Side-chain changes in a minibinder for a bacterial oxidoreductase

The starting design is a 66-residue helical minibinder that rests its first and third helices against the target, a bacterial NAD(P)H-dependent oxidoreductase. All structures and changes in binding here are computed, not measured.

Starting design: NYYARIFLIVARRRRDAILEGLGDPRDRQGLQDAFDEIREALGDPIDFDAFYDAIDRFSRIARKAQ

Target: MKILGISGSIKSQKTITAVDTVLQAIKNKDESIETELISLGDYDIAYSDGRDYRDYEGDTNTVISKVMEADAFIIGTPVYQSSIPGVLKNLFDLLPKDAFIDKVVGIVTTAGSDKHFLMVESQLKPILNYMKAIIVPKYVFINEAFFLNDKIVSDDIEFRVKQLADDTVDVTEVVQELKKKREEEFDF

Backbone model:
């Protein structure tokens, strides 16, 4: 099982910390799970121009390949202009429509105001649902007031992060079991 | 429905594990009732409001086993 953490902005250290905290909770649950964190700001990613995802080169191809190889995801995103950052939307535009079939997505969001807590339901989940992701029902919303020196300083948030980690792993395990049964039904 | 099957399997496994840590018969019944509410909400179509509410009830009872 491989779980890819994606920090969906160029410069949000709070988003990186949030995703990393969930990935550490996953490793604490099961050390055998392979985890990796990527921040989209660390890669020189091309704008989508409508070509096939396999035709991109360099950092764009590297990031696409990491997404296509993962079994599950922790997608972390700040709220920019009441929505997801342009770099995160561009990543989705680079991927095939089926990129998330049989893949599990847990979501963590950071924002400067609680007024943005509906962004996930209205903006991010519709994209992931269109791409056929299996979305963990409860996501974590983190008000930026709960960071000190870019570290989470709330026991309640740490508890909710642990629940997101547990949910992501448990749902992914069931998905993988059901996939294996389906493949055995078609094998001779 | 494939999504409903996944979440029912997860919920059932959690219920069975949590029941081992619940001593109060009211909490054991409450957990079973919350599981049944999850299953009802995962009908066709899925009642997402009922599903989230049932998960919250399930989770509150589950904390008592810890």
């Amino acid at each position: 099982m491989k779980i890819l953490g994606i920090s969906g902005s160029i410069k949000s250290q709070k988003t990186i910390t949030a995703v990393d905290t969930v990935l550490q909770a996953i490793k604490n649950k099961d050390e055998s799970i392979e985890t990796e964190l990527i921040s989209l700001g660390d890669y020189d990613i091309a704008y989508s121009d409508g070509r096939d995802y396999r035709d991109y080169e360099g950092d764009t191809n590297t990031v696409i390949s990491k997404v296509m190889e993962a079994d599950a995801f922790i997608i972390g995103t700040p709220v920019y202009q009441s929505s997801i950052p342009g770099v995160l939307k561009n990543l989705f535009d680079l991927l095939p429509k089926d990129a998330f079939i049989d893949k599990v997505v847990g979501i963590v969001t950071t924002a400067g105001s609680d007024k943005h807590f509906l962004m996930v339901e209205s903006q991010l989940k519709p994209i992931l649902n269109y791409m056929k992701a299996i979305i963990v029902p409860k996501y974590v919303f983190i008000n930026e007031a709960f960071f000190l020196n870019d570290k989470i300083v709330s026991d309640d948030i740490e508890f909710r992060v642990k629940q997101l980690a547990d949910d992501t792993v448990d749902v992914t395990e069931v998905v993988q079991e059901l996939k294996k049964k389906r493949e055995e039904e078609f094998d001779f | 429905n494939y999504y409903a099957r996944i979440f029912l399997i997860v919920a059932r496994r959690r219920r069975d594990a949590i029941l081992e840590g619940l001593g109060d018969p009211r909490d054991r019944q409450g957990l079973q009732d919350a599981f049944d509410e999850i299953r009802e909400a995962l009908g066709d179509p899925i009642d997402f409001d009922a599903f989230y509410d049932a998960i919250d009830r399930f989770s509150r009872i589950a904390r008592k086993a810890q």

On binder helix 1, Ile6, Phe7, Ile9 and Val10 cover a nonpolar patch made of target Ile134, Pro137, Val171, Val174, Val175 and Leu178. Binder Tyr2 and Tyr3 add hydrogen bonds, while Arg13 pairs with target Glu177 and Arg14 with target Asp167 and Asp170. On helix 3, Phe51, Tyr52, Ile55 and Asp56 meet the target loop at Pro137 and Lys138, and binder Arg63 lies against target Phe159.

Every mutation is in the binder. Each variant is made from, and compared with, the best design so far, called the parent.

1. Problem: Is Phe7→Asp/Val10→Asn predicted to improve or spoil binding? Solution: It is predicted to spoil it. In the parent, Phe7 covers target Pro137 and Val171, and Val10 sits against target Asp170, Val171 and Val174. The variant has no reliable placement on the target. Burying polar groups on this largely nonpolar surface is probably costly, though the two mutations cannot be judged separately.

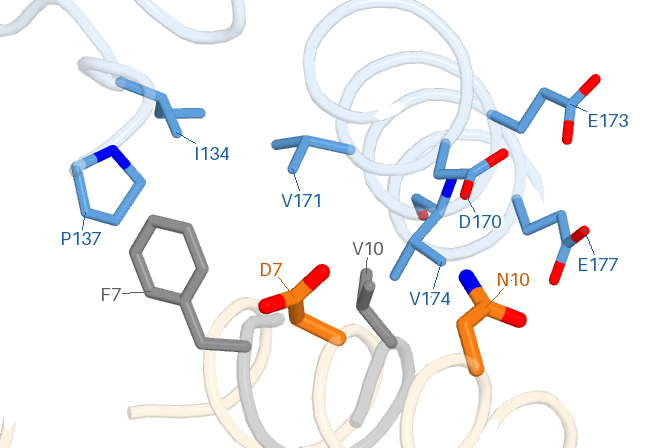
Phe7→Asp/Val10→Asn is laid onto the parent's pose, with old side chains gray, new ones orange and target residues, including Pro137, Val171 and Val174, blue. Here and below, any dashes link polar atoms that lie close in one sampled model; the discussion ignores those that don't recur across predictions.

2. Problem: Would one expect Tyr2→Glu to bind less well than the parent? Solution: Yes, weaker binding is expected. Tyr2 hydrogen-bonds to target Asp102 and leans on target Leu178. The variant's pose is uncertain, but glutamate gives up the ring and would bring a negative charge toward the aspartate, plausibly harming both contacts.

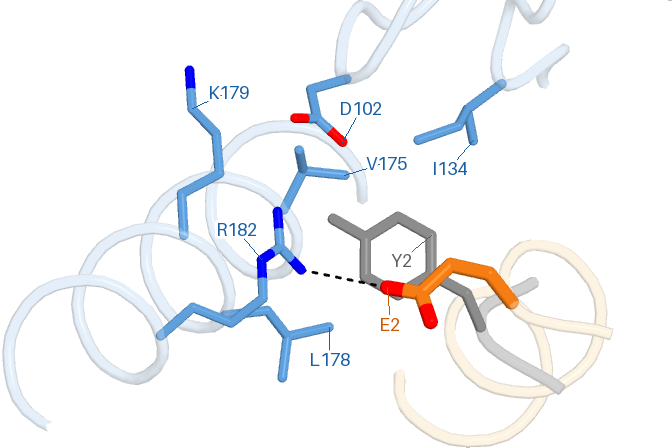
Tyr2→Glu is shown with target Asp102, Leu178 and Arg182.

3. Problem: Identify the impact of Ile6→Met on predicted binding strength. Solution: Predicted strength decreases. Ile6 nestles among target Ile134, Val174 and Val175, and the model cannot place the variant with confidence. Methionine is also nonpolar, so the patch may prefer the compact, branched shape of isoleucine to a longer, flexible chain.

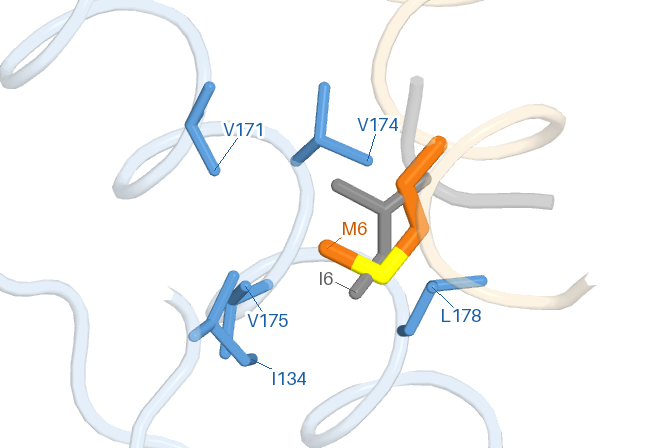
Ile6→Met is shown with target Ile134, Val174 and Val175.

4. Problem: If the parent acquires Tyr52→Gln, which way does modelled binding move? Solution: Downward, most likely. Tyr52 hydrogen-bonds to target Lys125 and lies against target Pro137. Glutamine can also form hydrogen bonds, but has no flat ring to set against proline. That may be the cost, although there is no dependable pose to confirm it.

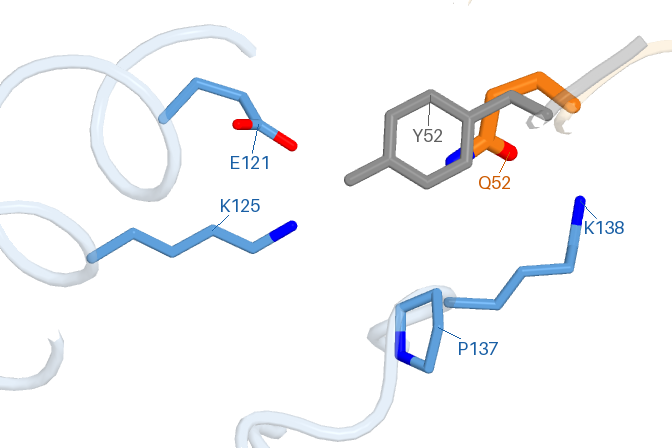
Tyr52→Gln is shown with target Lys125, Pro137 and Lys138.

5. Problem: What's the verdict on Asp56→Glu? Solution: Unfavourable, with weaker predicted binding. Asp56 forms a salt bridge with target Lys138. Glutamate keeps the charge and adds one methylene group, which might disturb the geometry of the pair. With the variant's placement unresolved, the contacts do not settle the cause.

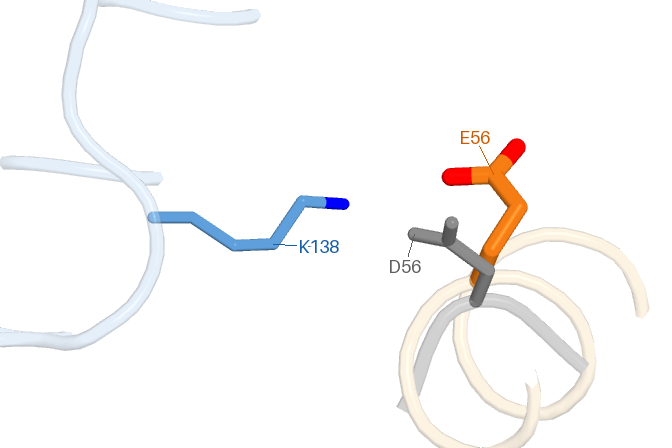
Asp56→Glu is shown with target Lys138.

6. Problem: Does Asp56→Leu tend to improve or spoil computed binding? Solution: It tends to spoil it. Leucine has no charge and cannot keep the salt bridge to target Lys138, and no trustworthy pose emerges. Taken with the glutamate variant, this suggests that both the charge and the short reach of aspartate matter.

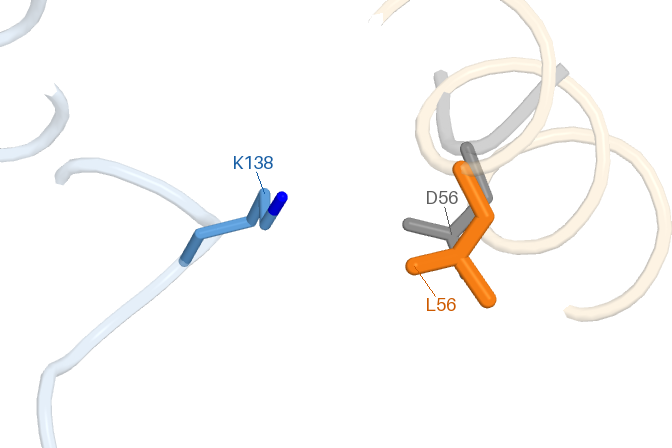
Asp56→Leu is shown with target Lys138.

7. Problem: Is Arg5→Gln/Ile9→Arg expected to bind less well than the parent? Solution: Yes, weaker binding is predicted. Both original residues touch target Leu178, and Ile9 also meets target Val174. The variant's contacts are uncertain. A charge at position 9, facing two nonpolar side chains, is a plausible liability, but neither mutation is tested alone.

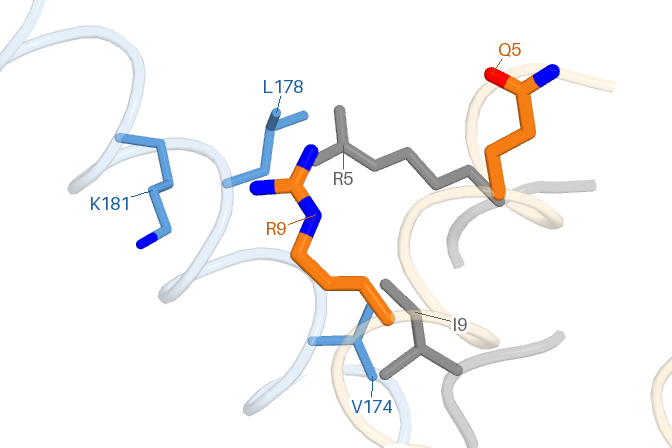
Arg5→Gln/Ile9→Arg is shown with target Val174, Leu178 and Lys181.

8. Problem: Identify the impact of Arg63→Ala on computed binding strength. Solution: Computed strength increases greatly, and this variant becomes the parent. Alanine keeps the contact that arginine makes with target Phe159. Elsewhere, binder Tyr3 loses its packing against target Ile134 and gains a hydrogen bond to the backbone of target Ile135, while binder Ile55 now reaches target Pro137. A methyl group may suit the phenyl ring better than a long, charged chain does, letting the whole binder settle differently.

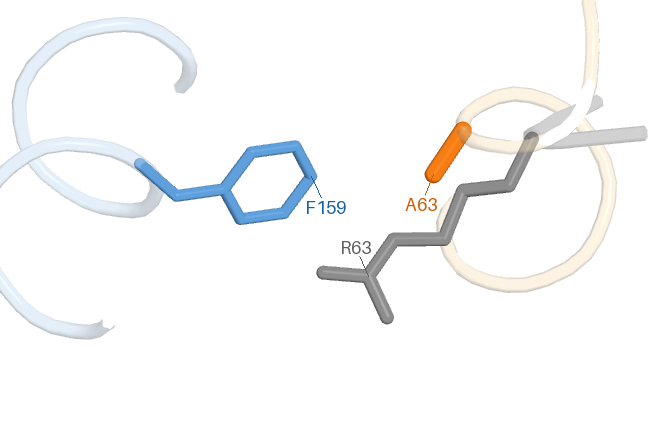
Arg63→Ala is shown with target Phe159.

9. Problem: If the parent acquires Ile55→Trp, which way does predicted binding move? Solution: Upward, most likely, and the mutation is carried forward. Ile55 touches target Pro137 and Lys138. Tryptophan keeps the proline contact, leaves the lysine, and both presses against and hydrogen-bonds to target Asp167. The indole seems to suit this spot because it offers a broad nonpolar face and an NH donor in one side chain.

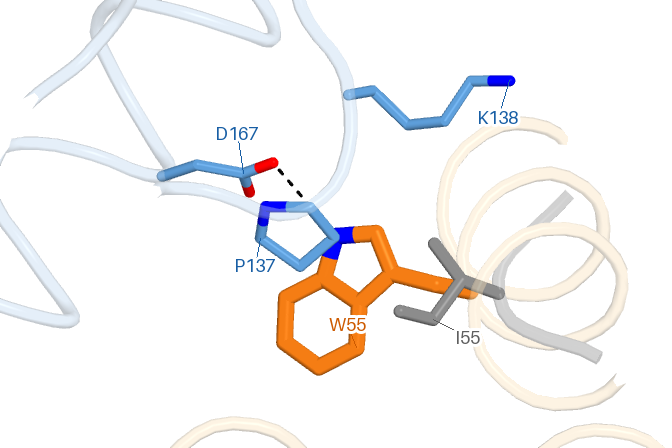
Ile55→Trp is shown with target Pro137, Lys138 and Asp167.

10. Problem: What's the verdict on Trp55→Met? Solution: Unfavourable: predicted binding weakens. Methionine makes no lasting contact with the target, so the packing against target Pro137 and Asp167 disappears along with the hydrogen bond. Nonpolar character alone is apparently no substitute for a rigid ring bearing a donor.

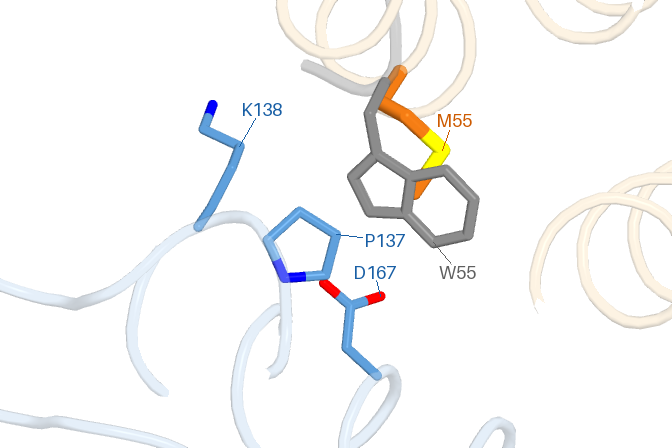
Trp55→Met is shown with target Pro137, Lys138 and Asp167.

11. Problem: Does Gln66→Gly tend to improve or spoil modelled binding? Solution: It seems to do neither, and the parent stays. In this parent, Gln66 hydrogen-bonds to target Lys162. Glycine holds no stable contact, and binder Ile6 also loses touch with target Val174. A hydrogen bond at the end of the chain may be worth little, since termini are often mobile and water competes for them.

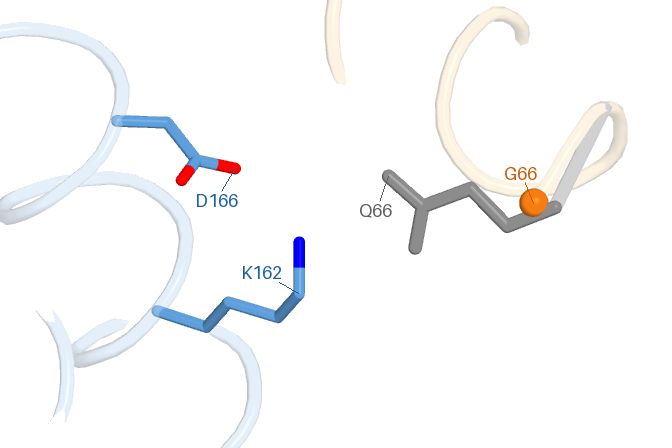
Gln66→Gly is shown with target Lys162 and Asp166.

12. Problem: Would one expect Ile6→Gln to bind less well than the parent? Solution: Yes, far weaker binding is expected. Ile6 sits among target Ile134, Val174 and Val175, whose side chains offer an amide no hydrogen-bond partner. The variant cannot be placed reliably, which fits the idea that this position belongs to the nonpolar core of the interface.

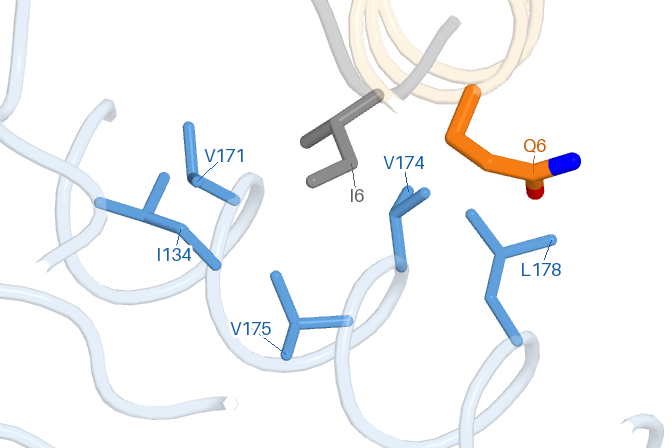
Ile6→Gln is laid onto the parent's pose, with target Ile134, Val174 and Val175.

13. Problem: Identify the impact of Arg5→Phe on predicted binding strength. Solution: Predicted strength is about the same, so the parent is kept. Phenylalanine rests on target Leu178, as arginine does, while binder Ile6 loses its contact with target Val174. The ring finds no additional partner, which may be why it brings no gain.

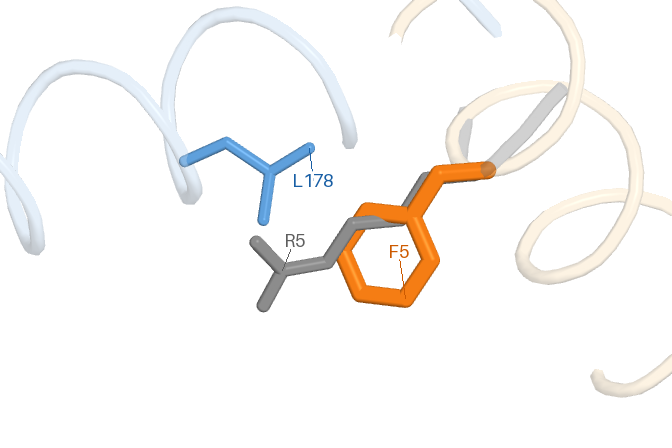
Arg5→Phe is shown with target Leu178.

14. Problem: If the parent acquires Arg5→Met, which way does computed binding move? Solution: Probably nowhere, and the mutation is not kept. Methionine also lies against target Leu178. Charged, aromatic and flexible nonpolar side chains all fare alike here, suggesting an edge position where a stretch of hydrocarbon is enough.

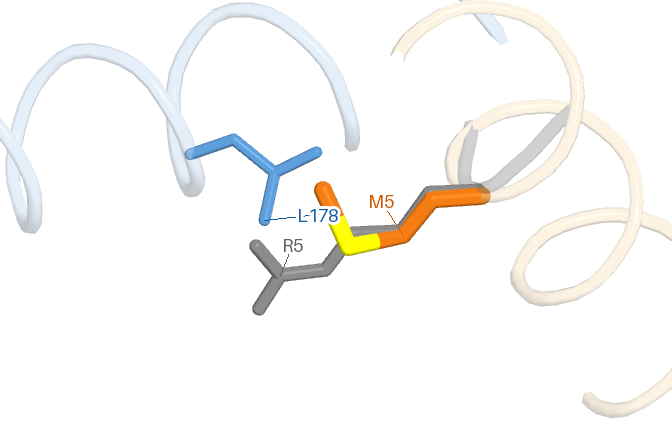
Arg5→Met is shown with target Leu178.

15. Problem: What's the verdict on Ile6→Met/Arg60→Tyr? Solution: Unfavourable, with weaker modelled binding. Met6 retains the contacts with target Ile134, Val174 and Val175. Arg60 lies against target Phe159 in the parent, whereas Tyr60 only grazes target Gln163. That lost packing may contribute, but Ile6→Met alone is also unfavourable in the starting design, so either mutation or both could be responsible.

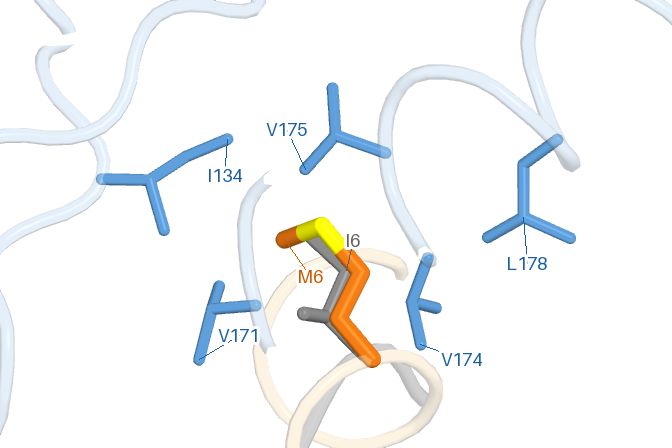
Ile6→Met is shown with target Ile134, Val171, Val174 and Val175.

16. Problem: Is Val10→Phe predicted to improve or spoil binding? Solution: It is predicted to spoil it severely. Phenylalanine keeps the contacts with target Asp170 and Val171 but trades target Val174 for Asp167. Binder Ile6 also loses target Val174, and binder Arg14 loses its packing against target Asp167 and its hydrogen bond to the backbone of target Asp166. Binder Arg5 comes close to the like charge of target Lys181. Such widespread changes suggest that the ring is too large and pushes helix 1 out of position.

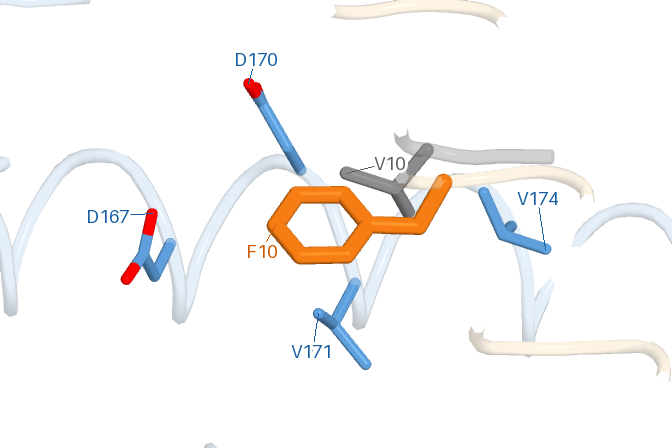
Val10→Phe is shown with target Asp167, Asp170, Val171 and Val174.

17. Problem: Is Phe7→Met/Tyr52→His expected to bind less well than the parent? Solution: No, better binding is predicted, and this variant becomes the parent. Phe7 touches target Ile134, Pro137 and Val171; Met7 keeps the last two, while binder Tyr3 picks up the first. Tyr52 by now touches only target Pro137, whereas His52 also hydrogen-bonds to that residue's backbone and meets target Lys138. The smaller ring may fit the loop more closely, and methionine may make room for binder Tyr3, but the gain can be credited only to the pair.

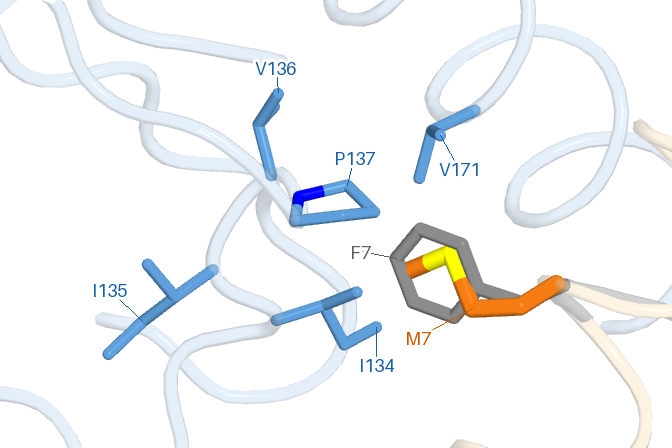
Phe7→Met is shown with target Ile134, Pro137 and Val171.

18. Problem: Identify the impact of Trp55→Tyr on modelled binding strength. Solution: Modelled strength decreases, so Trp55 stays. Tyrosine keeps the packing against target Pro137 and Asp167, still hydrogen-bonds to the aspartate, and adds a contact with target Lys138. Binder Gln66 loses its hydrogen bond to target Lys162, but that bond appears dispensable in variant 11. The contacts therefore do not explain the decline.

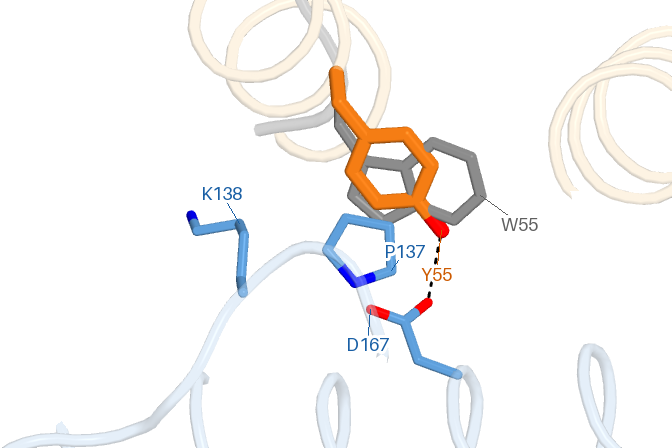
Trp55→Tyr is shown with target Pro137, Lys138 and Asp167.

The best design overall is variant 17, which differs from the start by Phe7→Met/Tyr52→His/Ile55→Trp/Arg63→Ala. It is predicted to bind far better than the starting design, and its interface is modelled with confidence.

Final design: NYYARIMLIVARRRRDAILEGLGDPRDRQGLQDAFDEIREALGDPIDFDAFHDAWDRFSRIAAKAQ

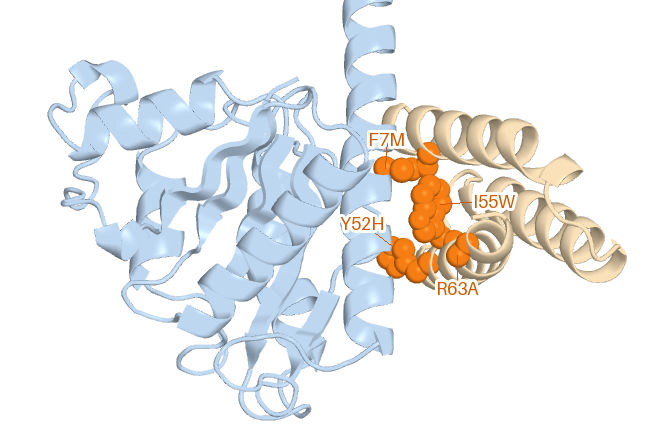
The whole final complex is shown with the target pale blue, the binder pale orange and the side chains that differ from the start as orange spheres.

On binder helix 1, the predictions favour nonpolar side chains sized to the patch around target Val171, Val174 and Leu178: isoleucine at 6 and 9, valine at 10, and methionine at 7 when paired with His52. Around this core, the preferred design keeps Tyr2 for target Asp102, Tyr3 for the target loop backbone, and Arg13 and Arg14 for the target's acidic residues, though positions 3, 13 and 14 are never varied. Position 5 accepts arginine, phenylalanine or methionine.

On binder helix 3, they favour rings around target Pro137, notably tryptophan at 55, which also donates a hydrogen bond to target Asp167, and histidine at 52 in company with Met7. Aspartate is preferred at 56, although its starting salt bridge is absent from the final interface. Alanine at 63, against target Phe159, is strongly preferred to arginine. Just beyond the helix, position 66 tolerates glycine.

The predictions most strongly disfavour a polar amide at binder position 6 and a bulky ring at 10. They also argue against methionine at 6, polar replacements at 7 and 10 together, the Gln5/Arg9 pair, glutamate at 2, glutamine at 52, and trading the tryptophan at 55 for a smaller side chain.